Nanobody substitutions against a Paenibacillus Rha family transcriptional regulator

Target, an Rha family transcriptional regulator from Paenibacillus: MSNLNSKRPITAYGWAIKQRLAELHLDQKKFCELHDIPPYRLSNLIHGTRKADRYRRQVAELLNLPPS

Starting nanobody, numbered sequentially along the chain: QVQLVESGGGLVRTGGSLRLSCAASGSVSSIRSMKWYRQAPGLQREWIATIHLRKPDYYASSVEGRFTGSRENEETVYLYLNNLEPEDTAVYYCEVFLRDSDDFYWGQGTQVTVSS

Predicted structure:
Amino acid sequence: MSNLNSKRPITAYGWAIKQRLAELHLDQKKFCELHDIPPYRLSNLIHGTRKADRYRRQVAELLNLPPS
Amino acid sequence: QVQLVESGGGLVRTGGSLRLSCAASGSVSSIRSMKWYRQAPGLQREWIATIHLRKPDYYASSVEGRFTGSRENEETVYLYLNNLEPEDTAVYYCEVFLRDSDDFYWGQGTQVTVSS
């Protein structure tokens, strides 16, 4: 069974999030803890599973990413 | 439902200091943290601080050591701006989210202008 079918892909925006976190020396859990973000919300943004996630703008601003 | 009012902005010279405040009213008991952002004309909004009630605050590197937040209760947060530089000129906003409803609120902002 291909892991691609059982694994949610990381979107281009998701890679930008992960890159910025690495630049800040933060893992996803610590970032969420520091900013009171539910971890599943960040996971949804990274994997693109909810396009209208209410935390999208907040995460972009917290990481100084381009708006979109 | 939460209403936010920022205040304390003004015109100061380089090296000066200001104290901003953010007052929340309404359903404030569901607020866990309050965040400060700023936006200069023509630029993207920038996060600068996350102020907690019962755990350490967190600051953007651009302001760490110069800006200090404090929060005495669930309704009010302060942001002390020290050693201000012209690059700090912006409208400053506070923001909260209500974790139970995933709603976000902000006020209209308070202008900080730093002259050389």
């Amino acid at each position: 069974m291909s892991n691609l079918n059982s694994k949610r892909p990381i979107t281009a925006y998701g890679w930008a999030i992960k890159q910025r976190l690495a630049e800040l020396h933060l893992d996803q859990k610590k970032f969420c803890e520091l900013h009171d973000i539910p971890p599943y919300r960040l996971s949804n943004l990274i994997h693109g599973t909810r396009k209208a996630d209410r935390y999208r703008r907040q995460v972009a601003e917290l990481l100084n990413l381009p708006p979109s | 439902q939460v209403q936010l009012v920022e205040s304390g902005g003004g015109l100061v010279r380089t090296g000066g200091s200001l104290r901003l405040s953010c007052a929340a009213s309404g359903s404030v008991s569901s607020i866990r943290s309050m965040k400060w952002y700023r936006q200069a004309p023509g630029l993207q909004r920038e996060w600068i601080a996350t102020i907690h009630l019962r755990k350490p605050d967190y600051y953007a590197s651009s302001v760490e050591g110069r800006f200090t937040g404090s929060r005495e209760n669930e309704e009010t947060v302060y942001l002390y701006l020290n050693n201000l530089e012209p690059e700090d000129t912006a409208v400053y906003y506070c923001e909260v989210f209500l974790r139970d409803s995933d709603d976000f609120y902000w006020g209209q902002g308070t202008q900080v202008t730093v002259s050389s």

All structures and binding outcomes here were predicted by computation, with no experimental measurement behind them.

1. T50I with F97H was predicted to weaken binding, so the starting nanobody remained the parent. In CDR2, I50 still lay against target H35 but lacked threonine's hydrogen bond to it. In CDR3, H97 gained a hydrogen bond to target Y55 while giving up packing on D36. Binder K35 also lost its hold on target H35. A poorer fit around that histidine may have been the cost, though neither substitution was tested alone.

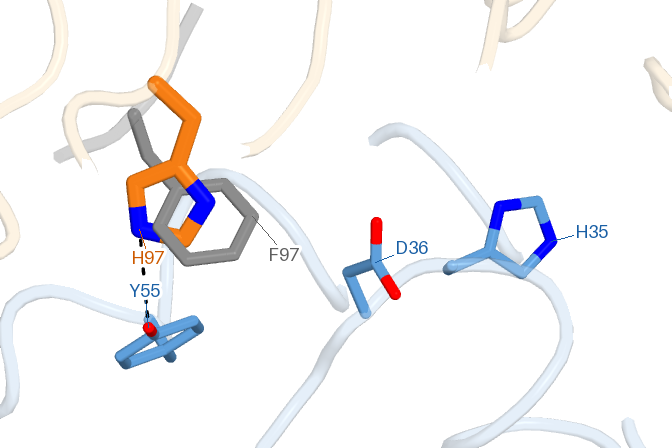
F97H, with the old side chain in gray, the new one in orange, and target H35, D36 and Y55 in blue. In every panel, a dashed line is a polar contact in that particular model; the description keeps to bonds found in a majority of the models.

2. K55Y with R99F scored far below the parent, and the candidate could not be placed reliably on the target. In CDR2, K55 had formed a salt bridge with target D36 and a hydrogen bond to the E33 backbone, whereas CDR3 residue R99 only grazed target Y55. Losing the positive charge beside D36 seemed the likelier cause.

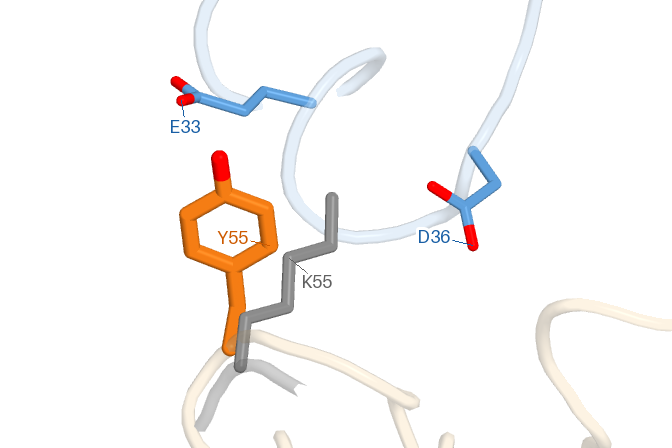
K55Y laid onto the parent's pose, with target E33 and D36.

3. Y58S was disfavored by the calculation. The CDR2 tyrosine had rested against target L34 and H35, and no dependable complex emerged with serine. The small polar side chain probably could not cover the surface that the ring had covered.

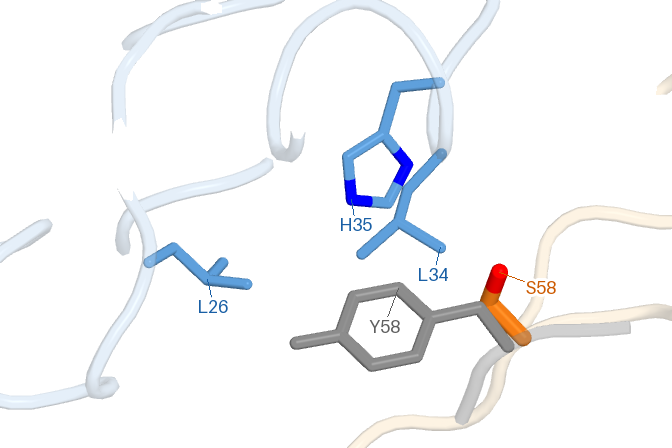
Y58S beside target L26, L34 and H35.

4. For Y58D with R99N, the predicted effect was strongly negative. The binding geometry became uncertain. Aspartate put a charge where a ring had met target L34 and H35, plausibly a poor exchange beside leucine, although the change at peripheral binder R99 may also have contributed.

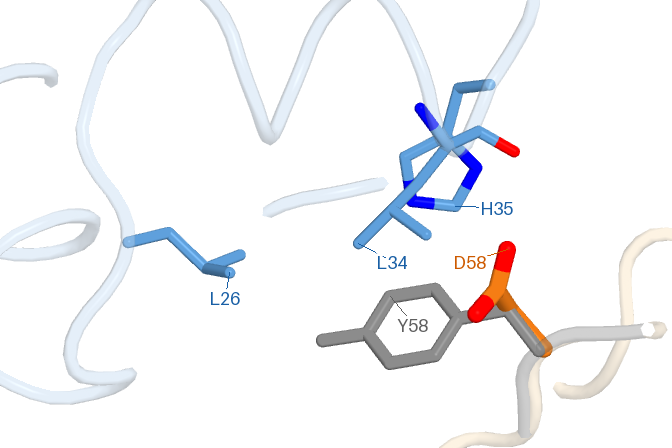
Y58D overlaid on the parent's pose, with target L26, L34 and H35.

5. S30E left predicted binding about the same and was not kept. Neither serine nor glutamate at this CDR1 position made lasting contact with the target, and new packing of binder D102 against target R54 brought no evident benefit.

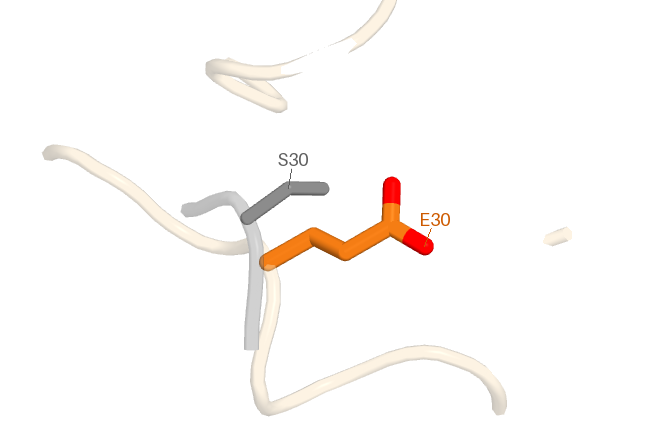
S30E, with no target residue near enough to draw.

6. K55R with F97D was predicted to strengthen binding, and this candidate became the parent. Binder R55 preserved lysine's bonds to target D36 and the E33 backbone. Binder D97 traded aromatic packing on target D36 and Y55 for a hydrogen bond to Y55. Binder R32 now reached target P38 and Y55, and binder K35 packed against target Q58, while binder S33 lost its hydrogen bond to D36. The reorganized polar contacts around Y55 may have helped, but the gain could not be assigned to either substitution.

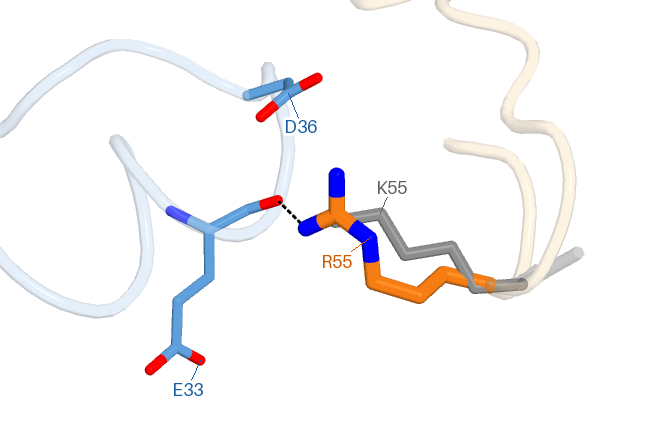
K55R beside target E33 and D36.

7. R99P with D102E, both in CDR3, scored about level with the parent, which was retained. D102 had formed a salt bridge with target R41 and contacted Y55, while E102 and P99 merely brushed target R54. The salt bridge to R54 passed from binder D103 to D97. The neutral result suggested that the D102 contacts were dispensable or readily compensated.

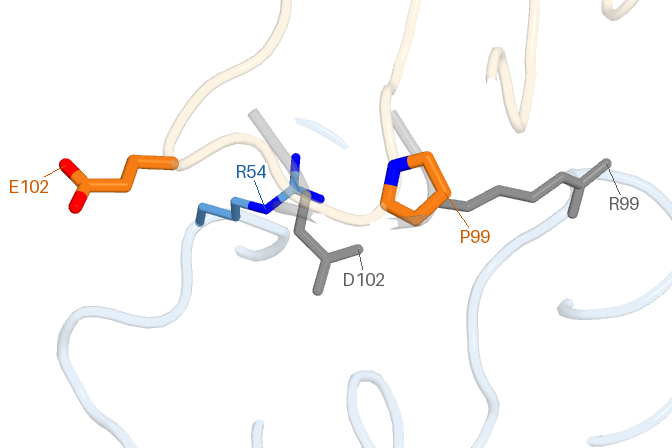
D102E and R99P near target R54, with the parent laid onto the candidate's pose.

8. S33D with D97N was predicted to diminish binding greatly, and yielded no trustworthy pose. In CDR1, S33 had sat against target D36, so an aspartate there risked charge repulsion. Asparagine at binder position 97 removed the charge from the group that hydrogen-bonded to target Y55. Either change could have been responsible.

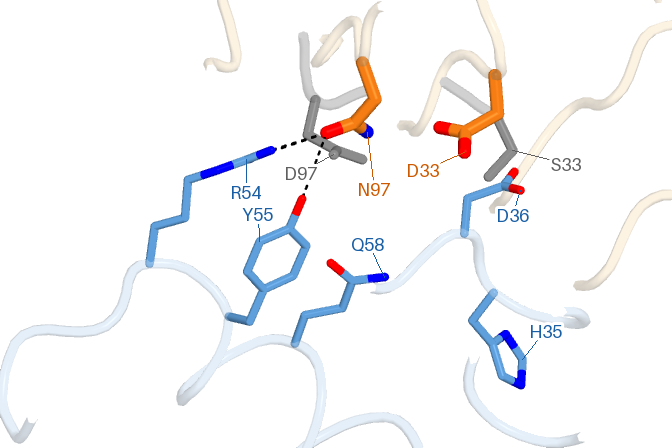
S33D and D97N among target H35, D36, R54, Y55 and Q58.

9. The calculation strongly disfavored S101F with F104P, both in CDR3. S101 had only skimmed target R54, but F104 had packed against target R54, Y55 and Q58. The candidate's placement was too uncertain to read new contacts. Proline removed the aromatic ring and may also have distorted the loop backbone.

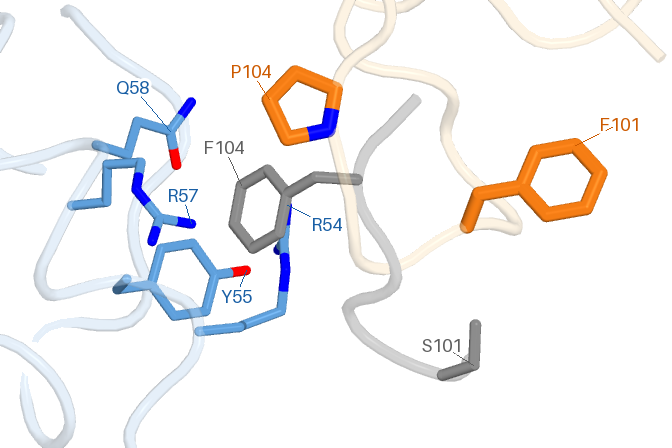
F104P and S101F with target R54, Y55, R57 and Q58.

10. Y58N with F104Y was predicted to weaken binding sharply. Binder N58 still touched target L34 and hydrogen-bonded to its backbone, but no longer covered H35. Binder Y104 bonded to the target R54 backbone and stayed against Q58, yet lost the packing on R54 and Y55. Binder D97 also switched its hydrogen bond from target Y55 to Q58. The new polar contacts apparently did not repay the lost aromatic packing.

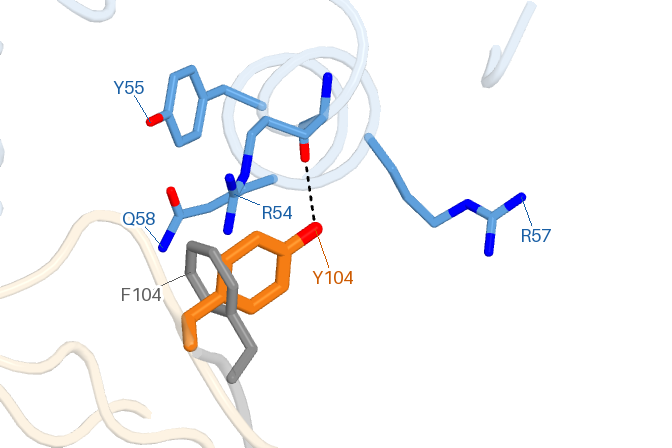
F104Y beside target R54, Y55, R57 and Q58.

11. E95D with S101Y scored below the parent. In CDR3, E95 had made a salt bridge with target R57 and a hydrogen bond to Q58. D95 hardly reached Q58, and Y101 found no consistent partner. Since aspartate keeps the charge but is one methylene shorter, insufficient reach was a reasonable explanation.

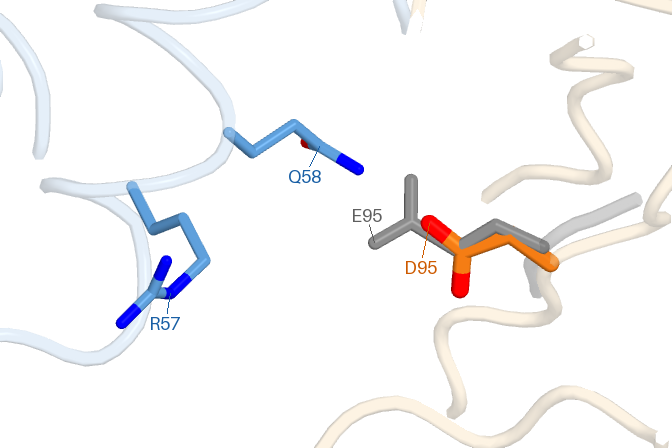
E95D with target R57 and Q58.

12. K35W with D97W had a strongly negative predicted effect, leaving no credible docked arrangement. In CDR1, K35 had hydrogen-bonded to the target H35 backbone while lying against H35, Q58 and L62, and binder D97 had bonded to target Y55. Bulky tryptophans probably crowded this region and disrupted its polar contacts.

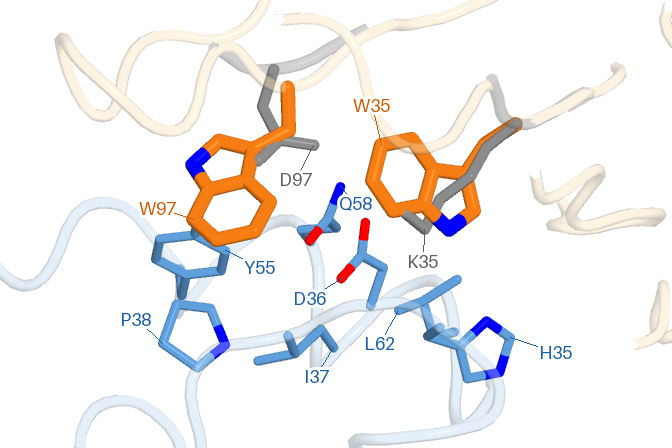
K35W and D97W laid onto the parent's pose, with target residues including H35, D36, Y55, Q58 and L62.

13. D100G was predicted to boost binding and was carried forward. Neither residue at this CDR3 position engaged the target steadily, so the contacts did not explain the gain. Glycine may have eased the loop's turn.

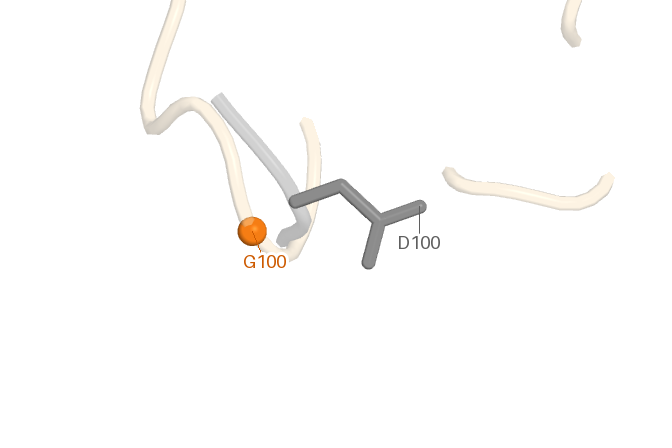
D100G, with no target residue within drawing distance.

14. H52R with R55N, both in CDR2, scored far below the new parent. H52 had hydrogen-bonded to target D36 and the L34 backbone, whereas R52 only leaned against those residues. N55 lost the salt bridge to D36 and the bond to the target E33 backbone, and binder R32 lost its bond to target Y55. Moving the positive charge to position 52 apparently could not replace well-aligned polar contacts.

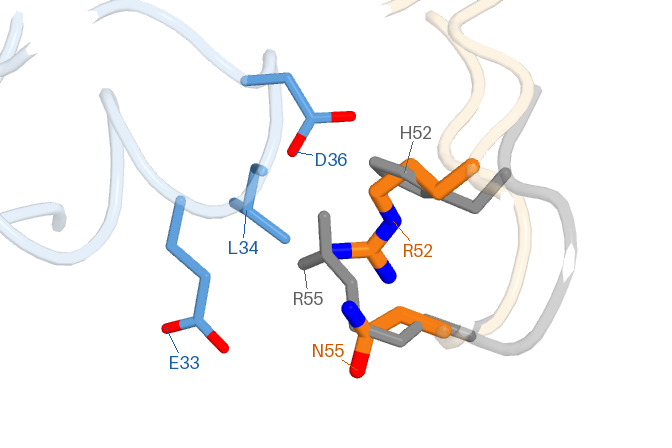
H52R and R55N beside target E33, L34 and D36.

15. F104V alone was predicted to diminish binding severely. Valine kept none of phenylalanine's packing on target R54, Y55 and Q58, and the salt bridge from binder D103 to R54 also disappeared. Hydrophobic character therefore seemed insufficient here without the reach and flat face of the ring.

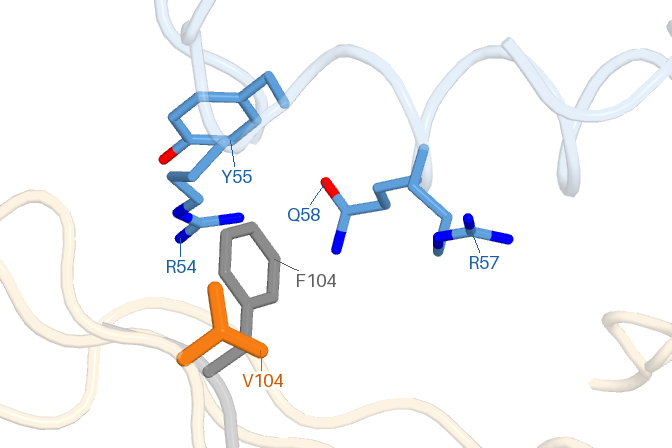
F104V with target R54, Y55, R57 and Q58.

16. R32L, R55F and E95S together were heavily disfavored by the calculation, and no reliable complex was obtained. In the parent, R32 had contacted target D36, P38 and Y55, while binder R55 and E95 had formed salt bridges with target D36 and R57, respectively. Removing a charged contact residue from every CDR probably undid too much of the polar interface, though the individual costs were unresolved.

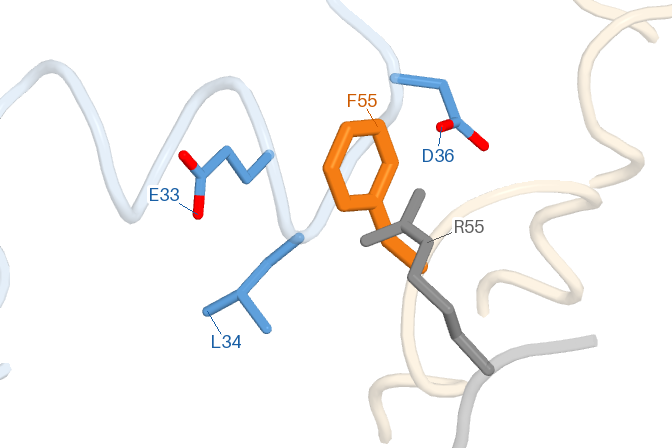
R55F overlaid on the parent's pose, with target E33, L34 and D36.

17. R55K, D57P and D103Y together scored above the parent and were all carried forward. Binder K55 kept the bonds to target D36 and the E33 backbone, and CDR2 position 57 had no steady contact before or after. Y103 only grazed target R54, whose salt bridge passed to binder D97, now also packed against target Y55. Binder D102 lost its salt bridge with target R41. Closer engagement of D97, or stiffening of CDR2 by proline, might have accounted for the gain, but the substitutions were not tested separately.

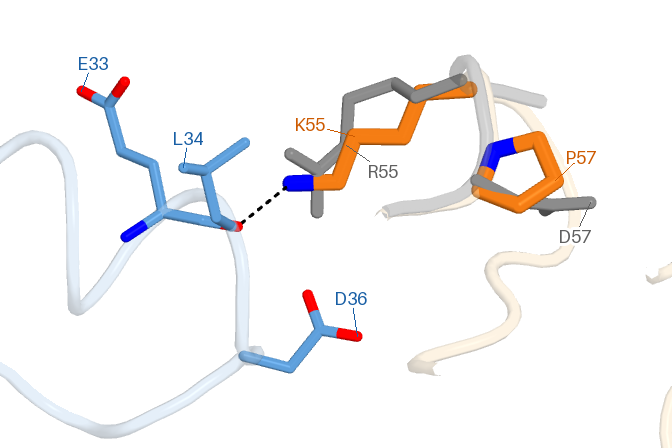
R55K and D57P with target E33, L34 and D36.

18. K35D, K55N and F104H were predicted to weaken binding substantially, and left the pose undetermined. Aspartate could not donate the hydrogen bond that binder K35 had made to the target H35 backbone, and asparagine could not form a salt bridge with target D36. Histidine offered a smaller, more polar ring where F104 had met target R54, Y55 and Q58. Each change could plausibly have contributed.

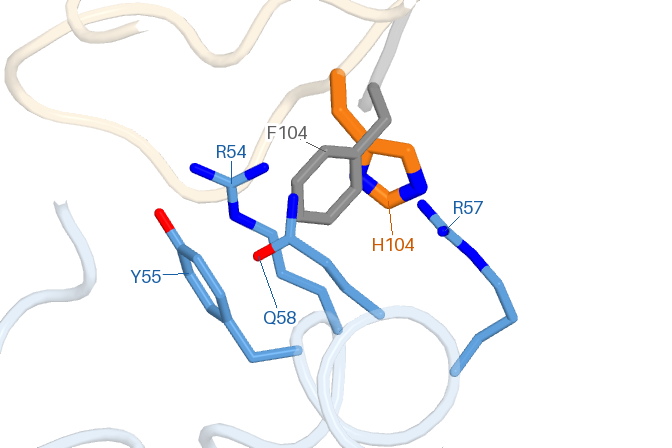
F104H laid onto the parent's pose, with target R54, Y55, R57 and Q58.

19. For H52Q, D102I and Y103F, the predicted effect was large and negative, with no convincing placement on the target. Binder D102 and Y103 had made only glancing contact with target R54, whereas H52 had hydrogen-bonded to target D36 and the L34 backbone. Loss of the histidine was the leading suspect, in keeping with candidate 14, although altered CDR3 shape was also possible.

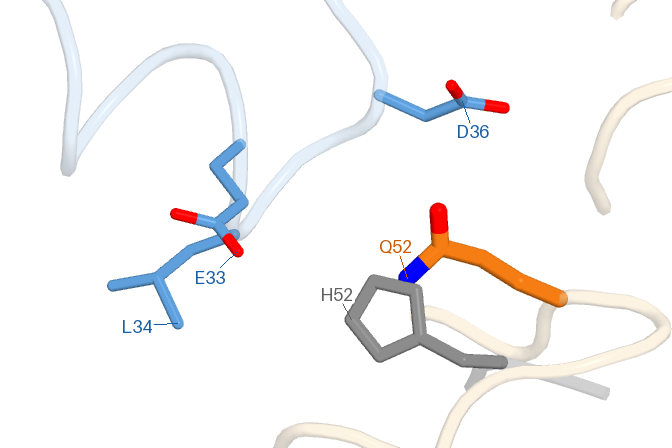
H52Q beside target E33, L34 and D36.

Candidate 17 was the best overall, scoring far above the starting nanobody with a confidently predicted interface. It carried D57P, F97D, D100G and D103Y, with position 55 back at lysine.

Final nanobody: QVQLVESGGGLVRTGGSLRLSCAASGSVSSIRSMKWYRQAPGLQREWIATIHLRKPPYYASSVEGRFTGSRENEETVYLYLNNLEPEDTAVYYCEVDLRGSDYFYWGQGTQVTVSS

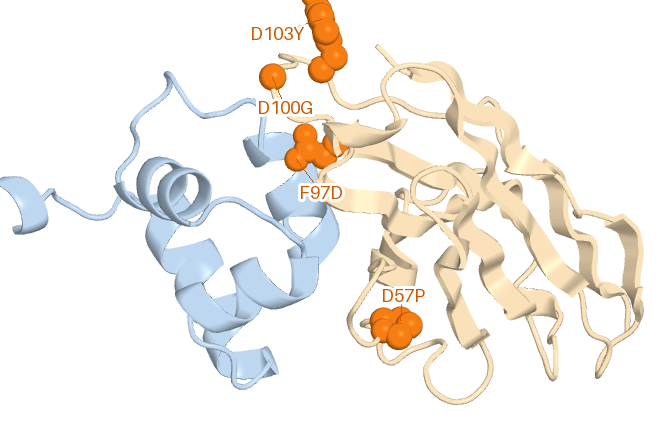
The final complex, with the target in pale blue, the binder in pale orange, and side chains that differ from the start as orange spheres.

Against target E33 through D36, the predictions favored a binder with lysine or arginine at 55, hydrogen bonding from H52, T50 and K35, and the Y58 ring over target L34 and H35. Against target R54 through Q58, they favored phenylalanine at 104, aspartate at 97 for target R54 and Y55, and glutamate at 95, long enough to reach target R57. Glycine was favored at binder position 100 despite its lack of steady contact. Single substitutions supported the preferences at 58, 100 and 104, while the others were inferred from combined changes. The calculations argued against shrinking binder Y58 or F104, making 104 more polar, neutralizing 55, shortening 95, putting tryptophans at 35 and 97, or placing an acid at 33, next to target D36.